# Side-chain recognition between a minibinder and a YdhG-like domain

The target was a YdhG-like domain-containing protein from Geodermatophilaceae: MPTDPEADDLLSEHPEAVAATAQRLRTVLLEAHPQLEERVRRGWHSINYRDPVAGFVCAIFPTADRVQLVFEHGARLPDPEGRLSGTGKQVRTLDLTTPEEVDAAVVATFLDHAVELGAALRSR

The starting design was a minibinder of 92 residues: MSPSERIAAAVQRTIALLEEQGVLDEEKMEEVHRGIRLKMMAADADPELIREATDAFQTFLERNGVDVSAFVAEGGPIAELRQIAQELLDAQ

Co-folded model of the target and the binder:
Amino acid sequence: MPTDPEADDLLSEHPEAVAATAQRLRTVLLEAHPQLEERVRRGWHSINYRDPVAGFVCAIFPTADRVQLVFEHGARLPDPEGRLSGTGKQVRTLDLTTPEEVDAAVVATFLDHAVELGAALRSR
Amino acid sequence: MSPSERIAAAVQRTIALLEEQGVLDEEKMEEVHRGIRLKMMAADADPELIREATDAFQTFLERNGVDVSAFVAEGGPIAELRQIAQELLDAQ
């Protein structure tokens, strides 16, 4: 498992449930796509993920009471069960409050599509 | 305009002002563009999240040597974000 102390330090500033949820998400993302580069952005209190081909893929935004997994072009991702939140033109989030809510297969599927979309957008 | 549309417009005005000032290098500009846009759009008209994101953004700019006077002045984009959050709170 990745042991990035910057991410651990960032998450320790949040309530225990939020930190645990974000740590579970980190694990799921990196196990599904080990090629992702994880980078903490302390000024935004976020953990960002980039793919060598697709570029920016997603970010984890811990908040005071939940974790948002943010997809920049989330409106274009397949979401037949309506799991993503957001009313804007492009950005969508998967909102999670406990580690048990983190369904690895669901997250991996959104991540697969986000990587594929990012690669397609950059080849244009 | 919807609150989300007003927020998006304020973010774009912020980016335009930063480009005009030229204080931030390309890496910092990419960080600003992605960070503020994503954080504000993820807030999705939640006034507490908008306020928190706006405060963090102003702090980020100040830490990076940006003169925030035009951003926080009446009519500036940070002032607009705060006004949007206040209007949403008042509507609750």

The site combined a helical segment bearing the target's Trp44, strands bearing His45, Phe61 and Val70, and loops bearing Phe56, Glu72 and Thr87. The binder's second helix supplied most of the contacts, assisted by the following loop and the third helix. Nothing was measured in a laboratory: both the structures and the effects were computed. Each mutant was made from the best design at that point, the current lead, and compared with it.

## The aromatic surface and His45

The F57L mutant came out about level with the starting design in the prediction and was not kept. On the third helix, leucine rested against the target's Trp44 as phenylalanine had, suggesting that this contact did not require a second ring.

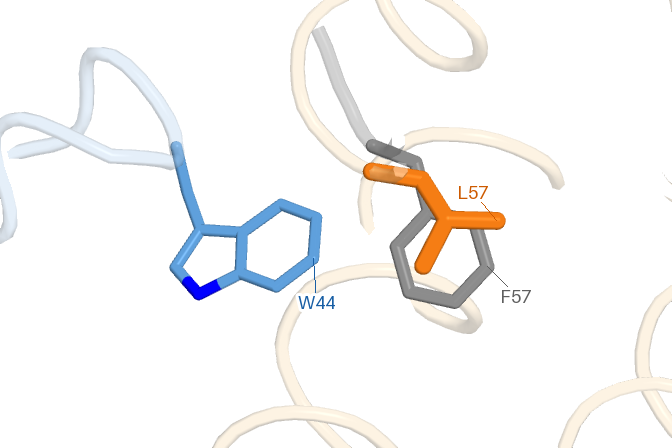
F57L beside the target's Trp44, with the old side chain gray, the new one orange and the target blue. In every panel, a dashed line is a polar contact in that particular model; the text goes by what most predictions agree on, which may be fewer bonds.

L38F, on the second helix, came out behind. Leu38 had fitted against the target's Phe56, Phe61 and Glu72, whereas the mutant could not be placed reliably. The rigid ring may have been too bulky for that space.

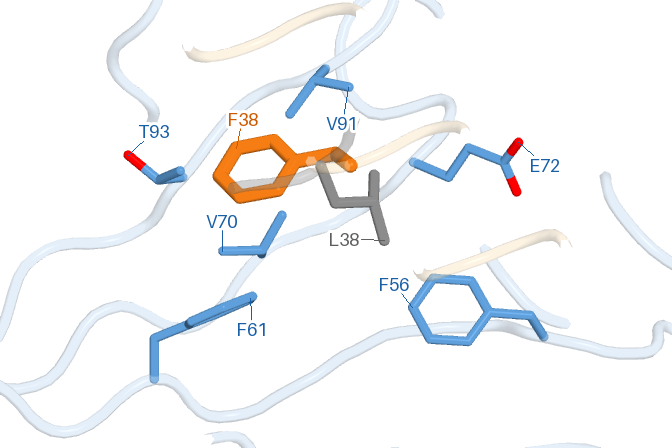
L38F with the target's Phe56, Phe61, Val70 and Glu72.

With A56L, the design moved far ahead in the prediction and became the current lead. Ala56, on the third helix, had only grazed the target's Gly43; leucine reached Trp44 and His45, plausibly covering ring surfaces beyond the reach of a methyl group. The binder's Lys39 also gained a hydrogen bond to the backbone of His45, and its Glu52 gained one to the same histidine.

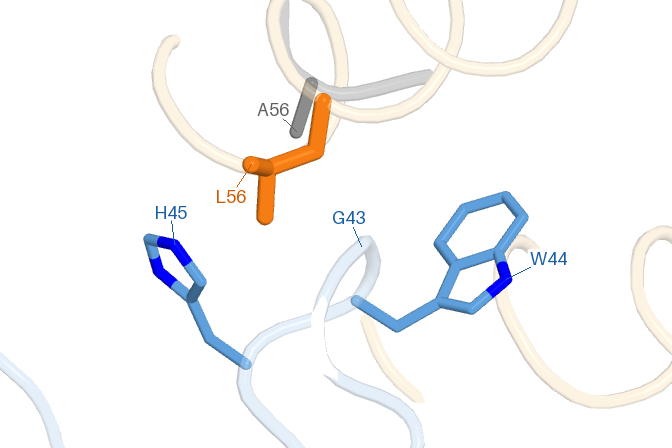
A56L with the target's Gly43, Trp44 and His45.

K39L fell far behind this lead. From the second helix, Lys39 had hydrogen-bonded to the target's backbone at Trp44 and His45 while lying against His45 and Phe61. Leucine offered hydrocarbon but no side-chain donor, and no dependable binding arrangement emerged.

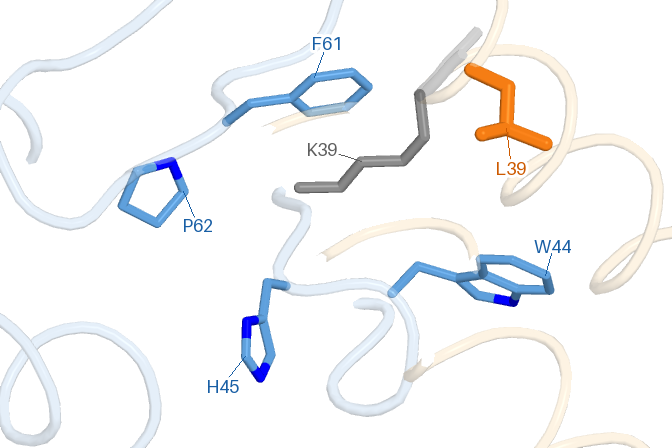
K39L, laid onto the earlier design's pose, with the target's Trp44, His45 and Phe61.

K39I also trailed by a wide margin, again leaving the binder's placement uncertain. Together, the two substitutions suggested that the site favored lysine's long reach and terminal amino group, which can satisfy backbone carbonyls.

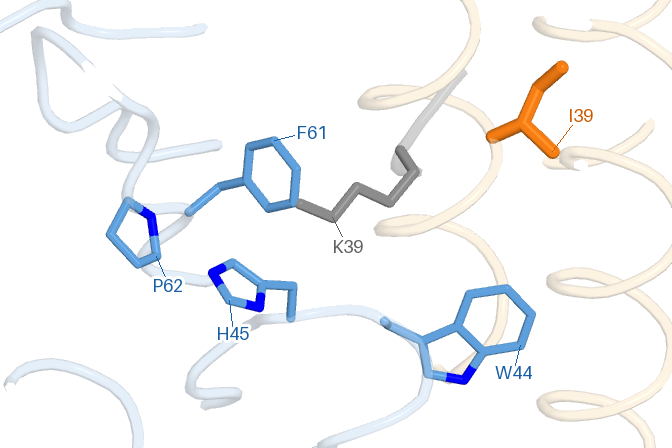
K39I with the target's Trp44, His45 and Phe61.

## The target's Thr87 loop

The D44Y mutant came out behind. Asp44, in the loop after the binder's second helix, had nestled against the target's Gly86 and Thr87 and hydrogen-bonded to both the backbone and side chain of Thr87. Tyrosine merely brushed that threonine, and the bond from binder Glu52 to target His45 disappeared. A compact acceptor apparently suited this loop better than a large ring.

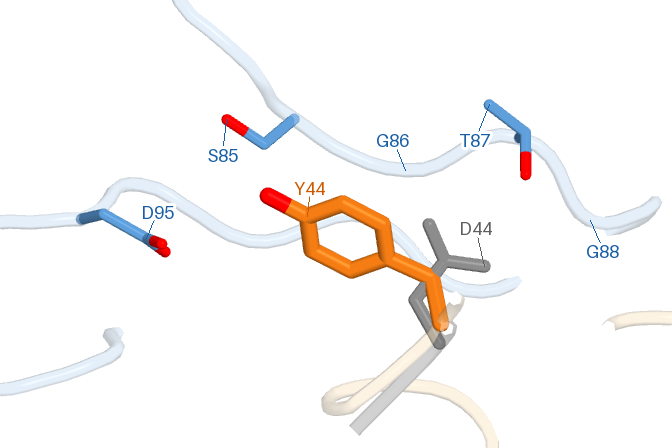
D44Y with the target's Gly86, Thr87 and Gly88.

S4A, on the first helix, came out ahead and joined A56L in the current lead. Ser4 had made only glancing contact with the target's Thr87, and alanine had no persistent target partner. Elsewhere, the binder's Val32 came to rest on the target's Trp44. The benefit was probably indirect, perhaps reflecting alanine's greater preference for helices.

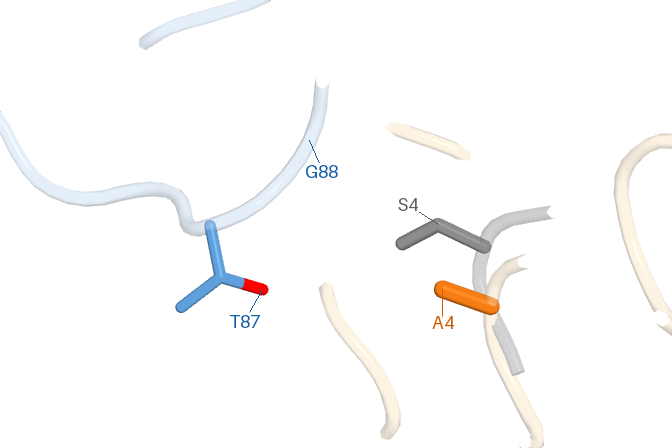
S4A with the target's Thr87 and Gly88.

## Along the contact face of the binder's helices

The prediction put L38Y far behind the current lead. Leucine's fit against the target's Phe56, Phe61 and Glu72 gave way to an unreliable placement. As with phenylalanine, bulk was a likely cause, possibly compounded by the cost of burying a hydroxyl.

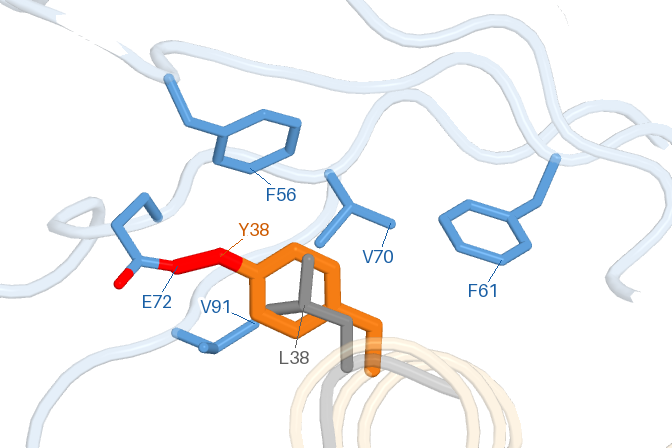
L38Y with the target's Phe56, Phe61 and Glu72.

L56V finished roughly even, so leucine stayed. Valine still reached the target's Trp44 and His45. Nearby, binder Leu49 met target Arg66, binder Glu48 approached the like-charged target Asp65, and binder Glu52 exchanged its His45 bond for contact with target Thr63. Binder Arg34 also lost its proximity to target Arg50. A smaller branched side chain seemed sufficient, and the His45 bond could evidently be lost without a net penalty.

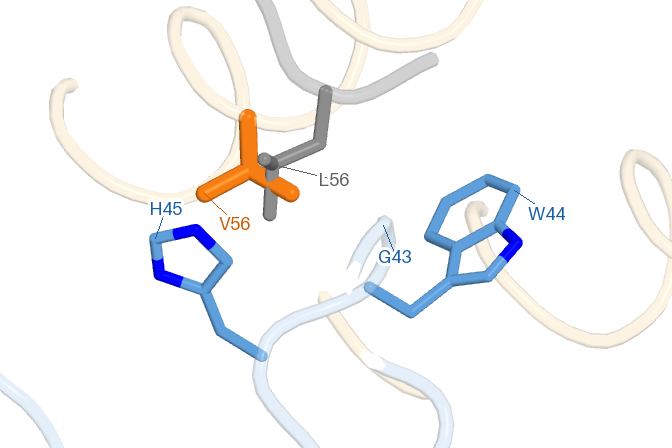
L56V with the target's Gly43, Trp44 and His45.

E31A, on the second helix, dropped far behind. Glu31 had only skimmed the target's Arg41 and Trp44; alanine still skimmed Trp44, while binder Glu52 lost its His45 bond. These small changes did not explain so large an effect, although lost attraction to the positive Arg41 may have contributed.

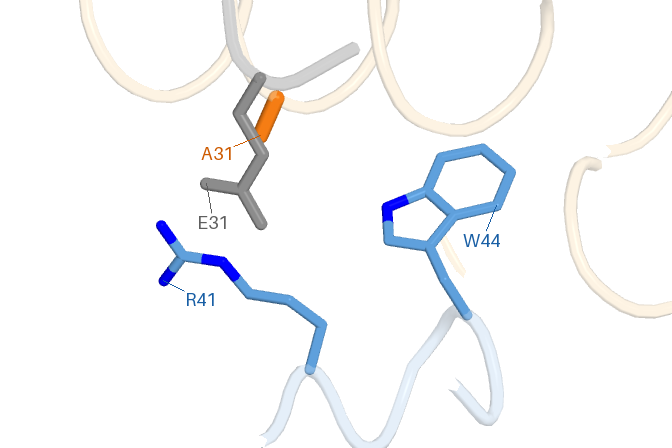
E31A with the target's Arg41 and Trp44.

The A42F mutant came out far behind as well. Late in the second helix, Ala42 had sat against the target's Phe61 and Val70, its backbone hydrogen-bonded to Gln68. Phenylalanine yielded no trustworthy complex, probably because the helix approached the strands too closely to admit a ring.

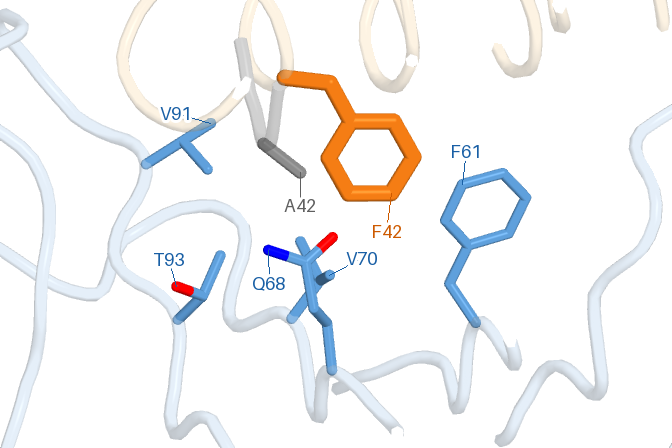
A42F with the target's Phe61, Gln68 and Val70.

L38F, now tested alongside A56L and S4A, landed far behind. The ring kept leucine's partners and also touched the target's Ala59, Val70, Phe71 and Val91, but binder Val32 lost target Trp44 and binder Glu52 lost its His45 bond. The added contacts may therefore have reflected crowding rather than a better fit.

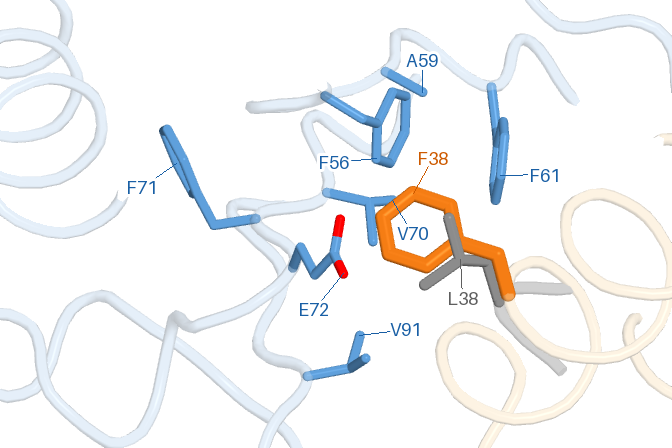
L38F with the target's Phe56, Ala59, Phe61, Val70, Phe71, Glu72 and Val91.

E31S left the design behind the current lead. In place of glutamate's light contacts with the target's Arg41 and Trp44, serine made hydrogen bonds with Trp44, including one through its own backbone. Binder Glu52 again lost its His45 bond. The new bonds apparently could not make up for glutamate's charge or reach.

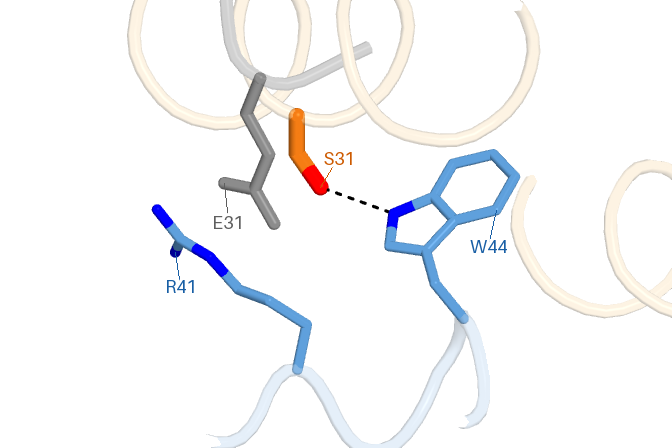
E31S with the target's Arg41 and Trp44.

E31G likewise came out behind. Glycine's backbone bonded to the target's Trp44, but binder Leu56 lost contact with that ring, and binder Glu52 lost its His45 bond. All the replacements at position 31 were short and neutral, so they could not separate the value of length from that of charge.

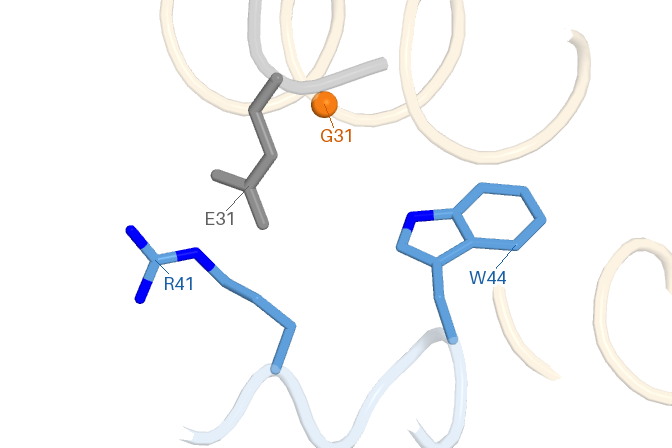
E31G with the target's Arg41 and Trp44.

The charge reversal R34E fell behind in the prediction. Arg34, on the second helix, had leaned on the target's Phe56 near the like-charged Arg50. Glutamate kept Phe56, formed salt bridges with Arg41 and Arg50, and hydrogen-bonded to Asn48. Binder Glu31 settled against Arg41, but binder Val32 and Lys39 lost their packing with target Trp44. Those losses may have outweighed the better charge pairing.

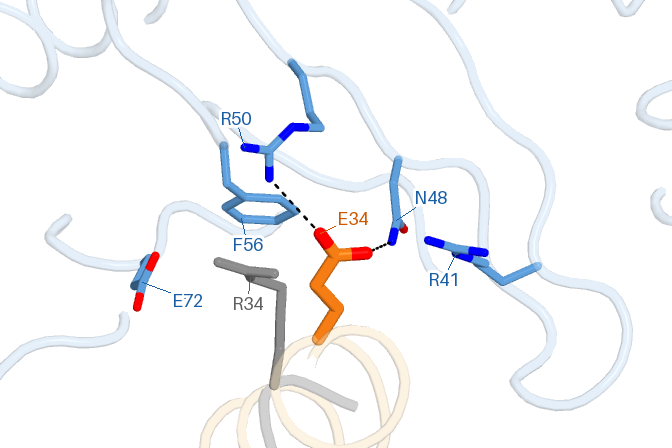
R34E with the target's Arg41, Asn48, Arg50 and Phe56.

## Around the target's Trp44 and His45

G35V put the design far behind. Gly35, on the second helix, had scarcely met the target's Trp44, whereas valine pressed against it. Binder Leu38 gained target Val91, but binder Val32 lost Trp44, and binder Asp44 lost both its Gly86 contact and its bond to the Thr87 backbone. The added side chain plausibly acted as a wedge that shifted the helix.

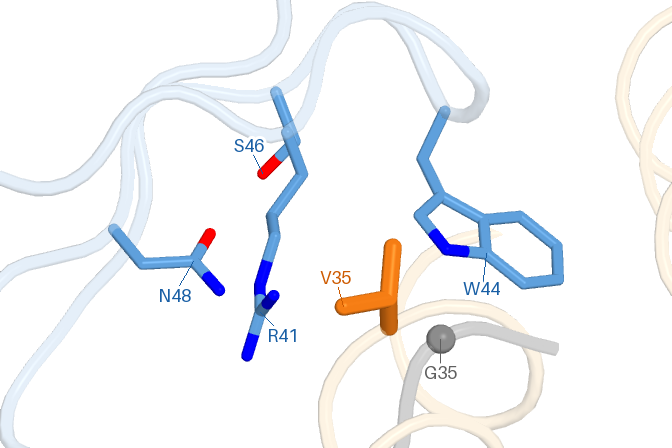
G35V with the target's Arg41, Trp44, Ser46 and Asn48.

At the neighboring position, I36M drew about level and was not adopted. Methionine lay against the target's Trp44 as isoleucine had, suggesting some tolerance of hydrophobic shape.

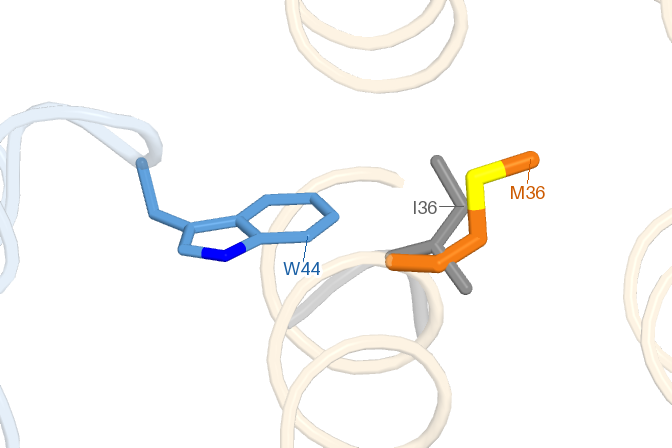
I36M with the target's Trp44.

F57L, repeated in the lead carrying A56L and S4A, came out ahead and was retained. Both side chains contacted the target's Trp44, so the contacts did not explain the gain. Because the same substitution had been neutral at the start, its value appeared to depend on the surrounding sequence, possibly the adjacent Leu56.

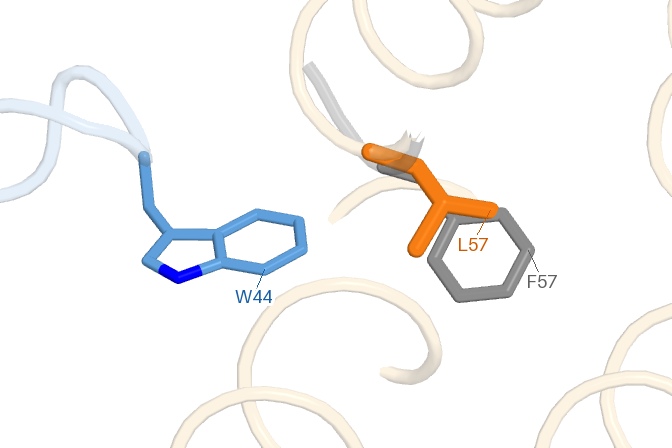
F57L with the target's Trp44.

The E52Y mutant finished behind that lead. On the third helix, tyrosine preserved glutamate's hydrogen bond to the target's His45. However, binder Leu56 lost contact with His45, and binder Glu31 lost a hydrogen bond it had by then formed with Trp44. The larger ring may have disturbed its neighbors.

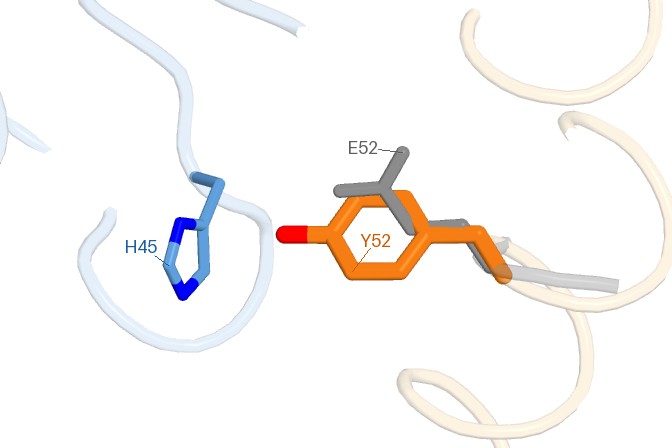
E52Y with the target's His45.

## The interface as a whole

The best design carried S4A, A56L and F57L and came out far ahead of the start, with a confidently predicted interface: MSPAERIAAAVQRTIALLEEQGVLDEEKMEEVHRGIRLKMMAADADPELIREATDLLQTFLERNGVDVSAFVAEGGPIAELRQIAQELLDAQ

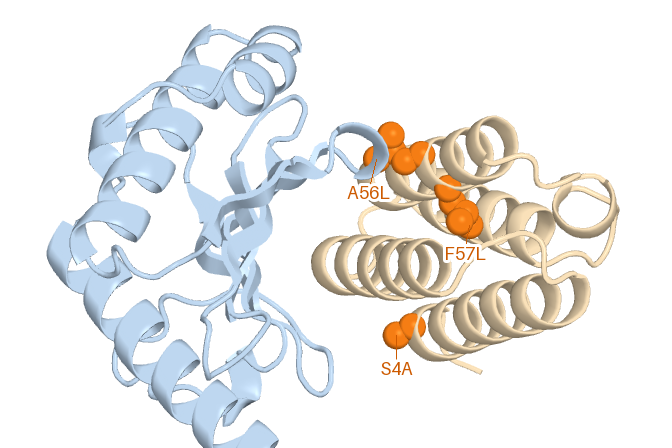
The final complex, with the target pale blue, the binder pale orange and the side chains that differ from the start as orange spheres.

The predictions favored a hydrophobic enclosure for the target's Trp44, built from binder Val32, Ile36, Leu56, Leu57 and Phe60. Valine served about equally at position 56, as did methionine at 36. Along the second helix, they favored restraint in size: glycine over valine at 35, leucine over aromatic rings at 38, and alanine over phenylalanine at 42. Outside the main contact face, alanine was preferred to serine at position 4.

Among the binder's polar residues, the predictions favored Lys39 for the target backbone at Trp44 and His45, Asp44 for Thr87, Glu52 for His45, Arg34 beside Phe56 and Glu72, and Glu31, which formed a salt bridge with Arg41 in the final model. They weighed against making Lys39 aliphatic, shortening Glu31 to a neutral residue, reversing the charge of Arg34, or placing tyrosine at 44 or 52, even where the replacement made hydrogen bonds of its own.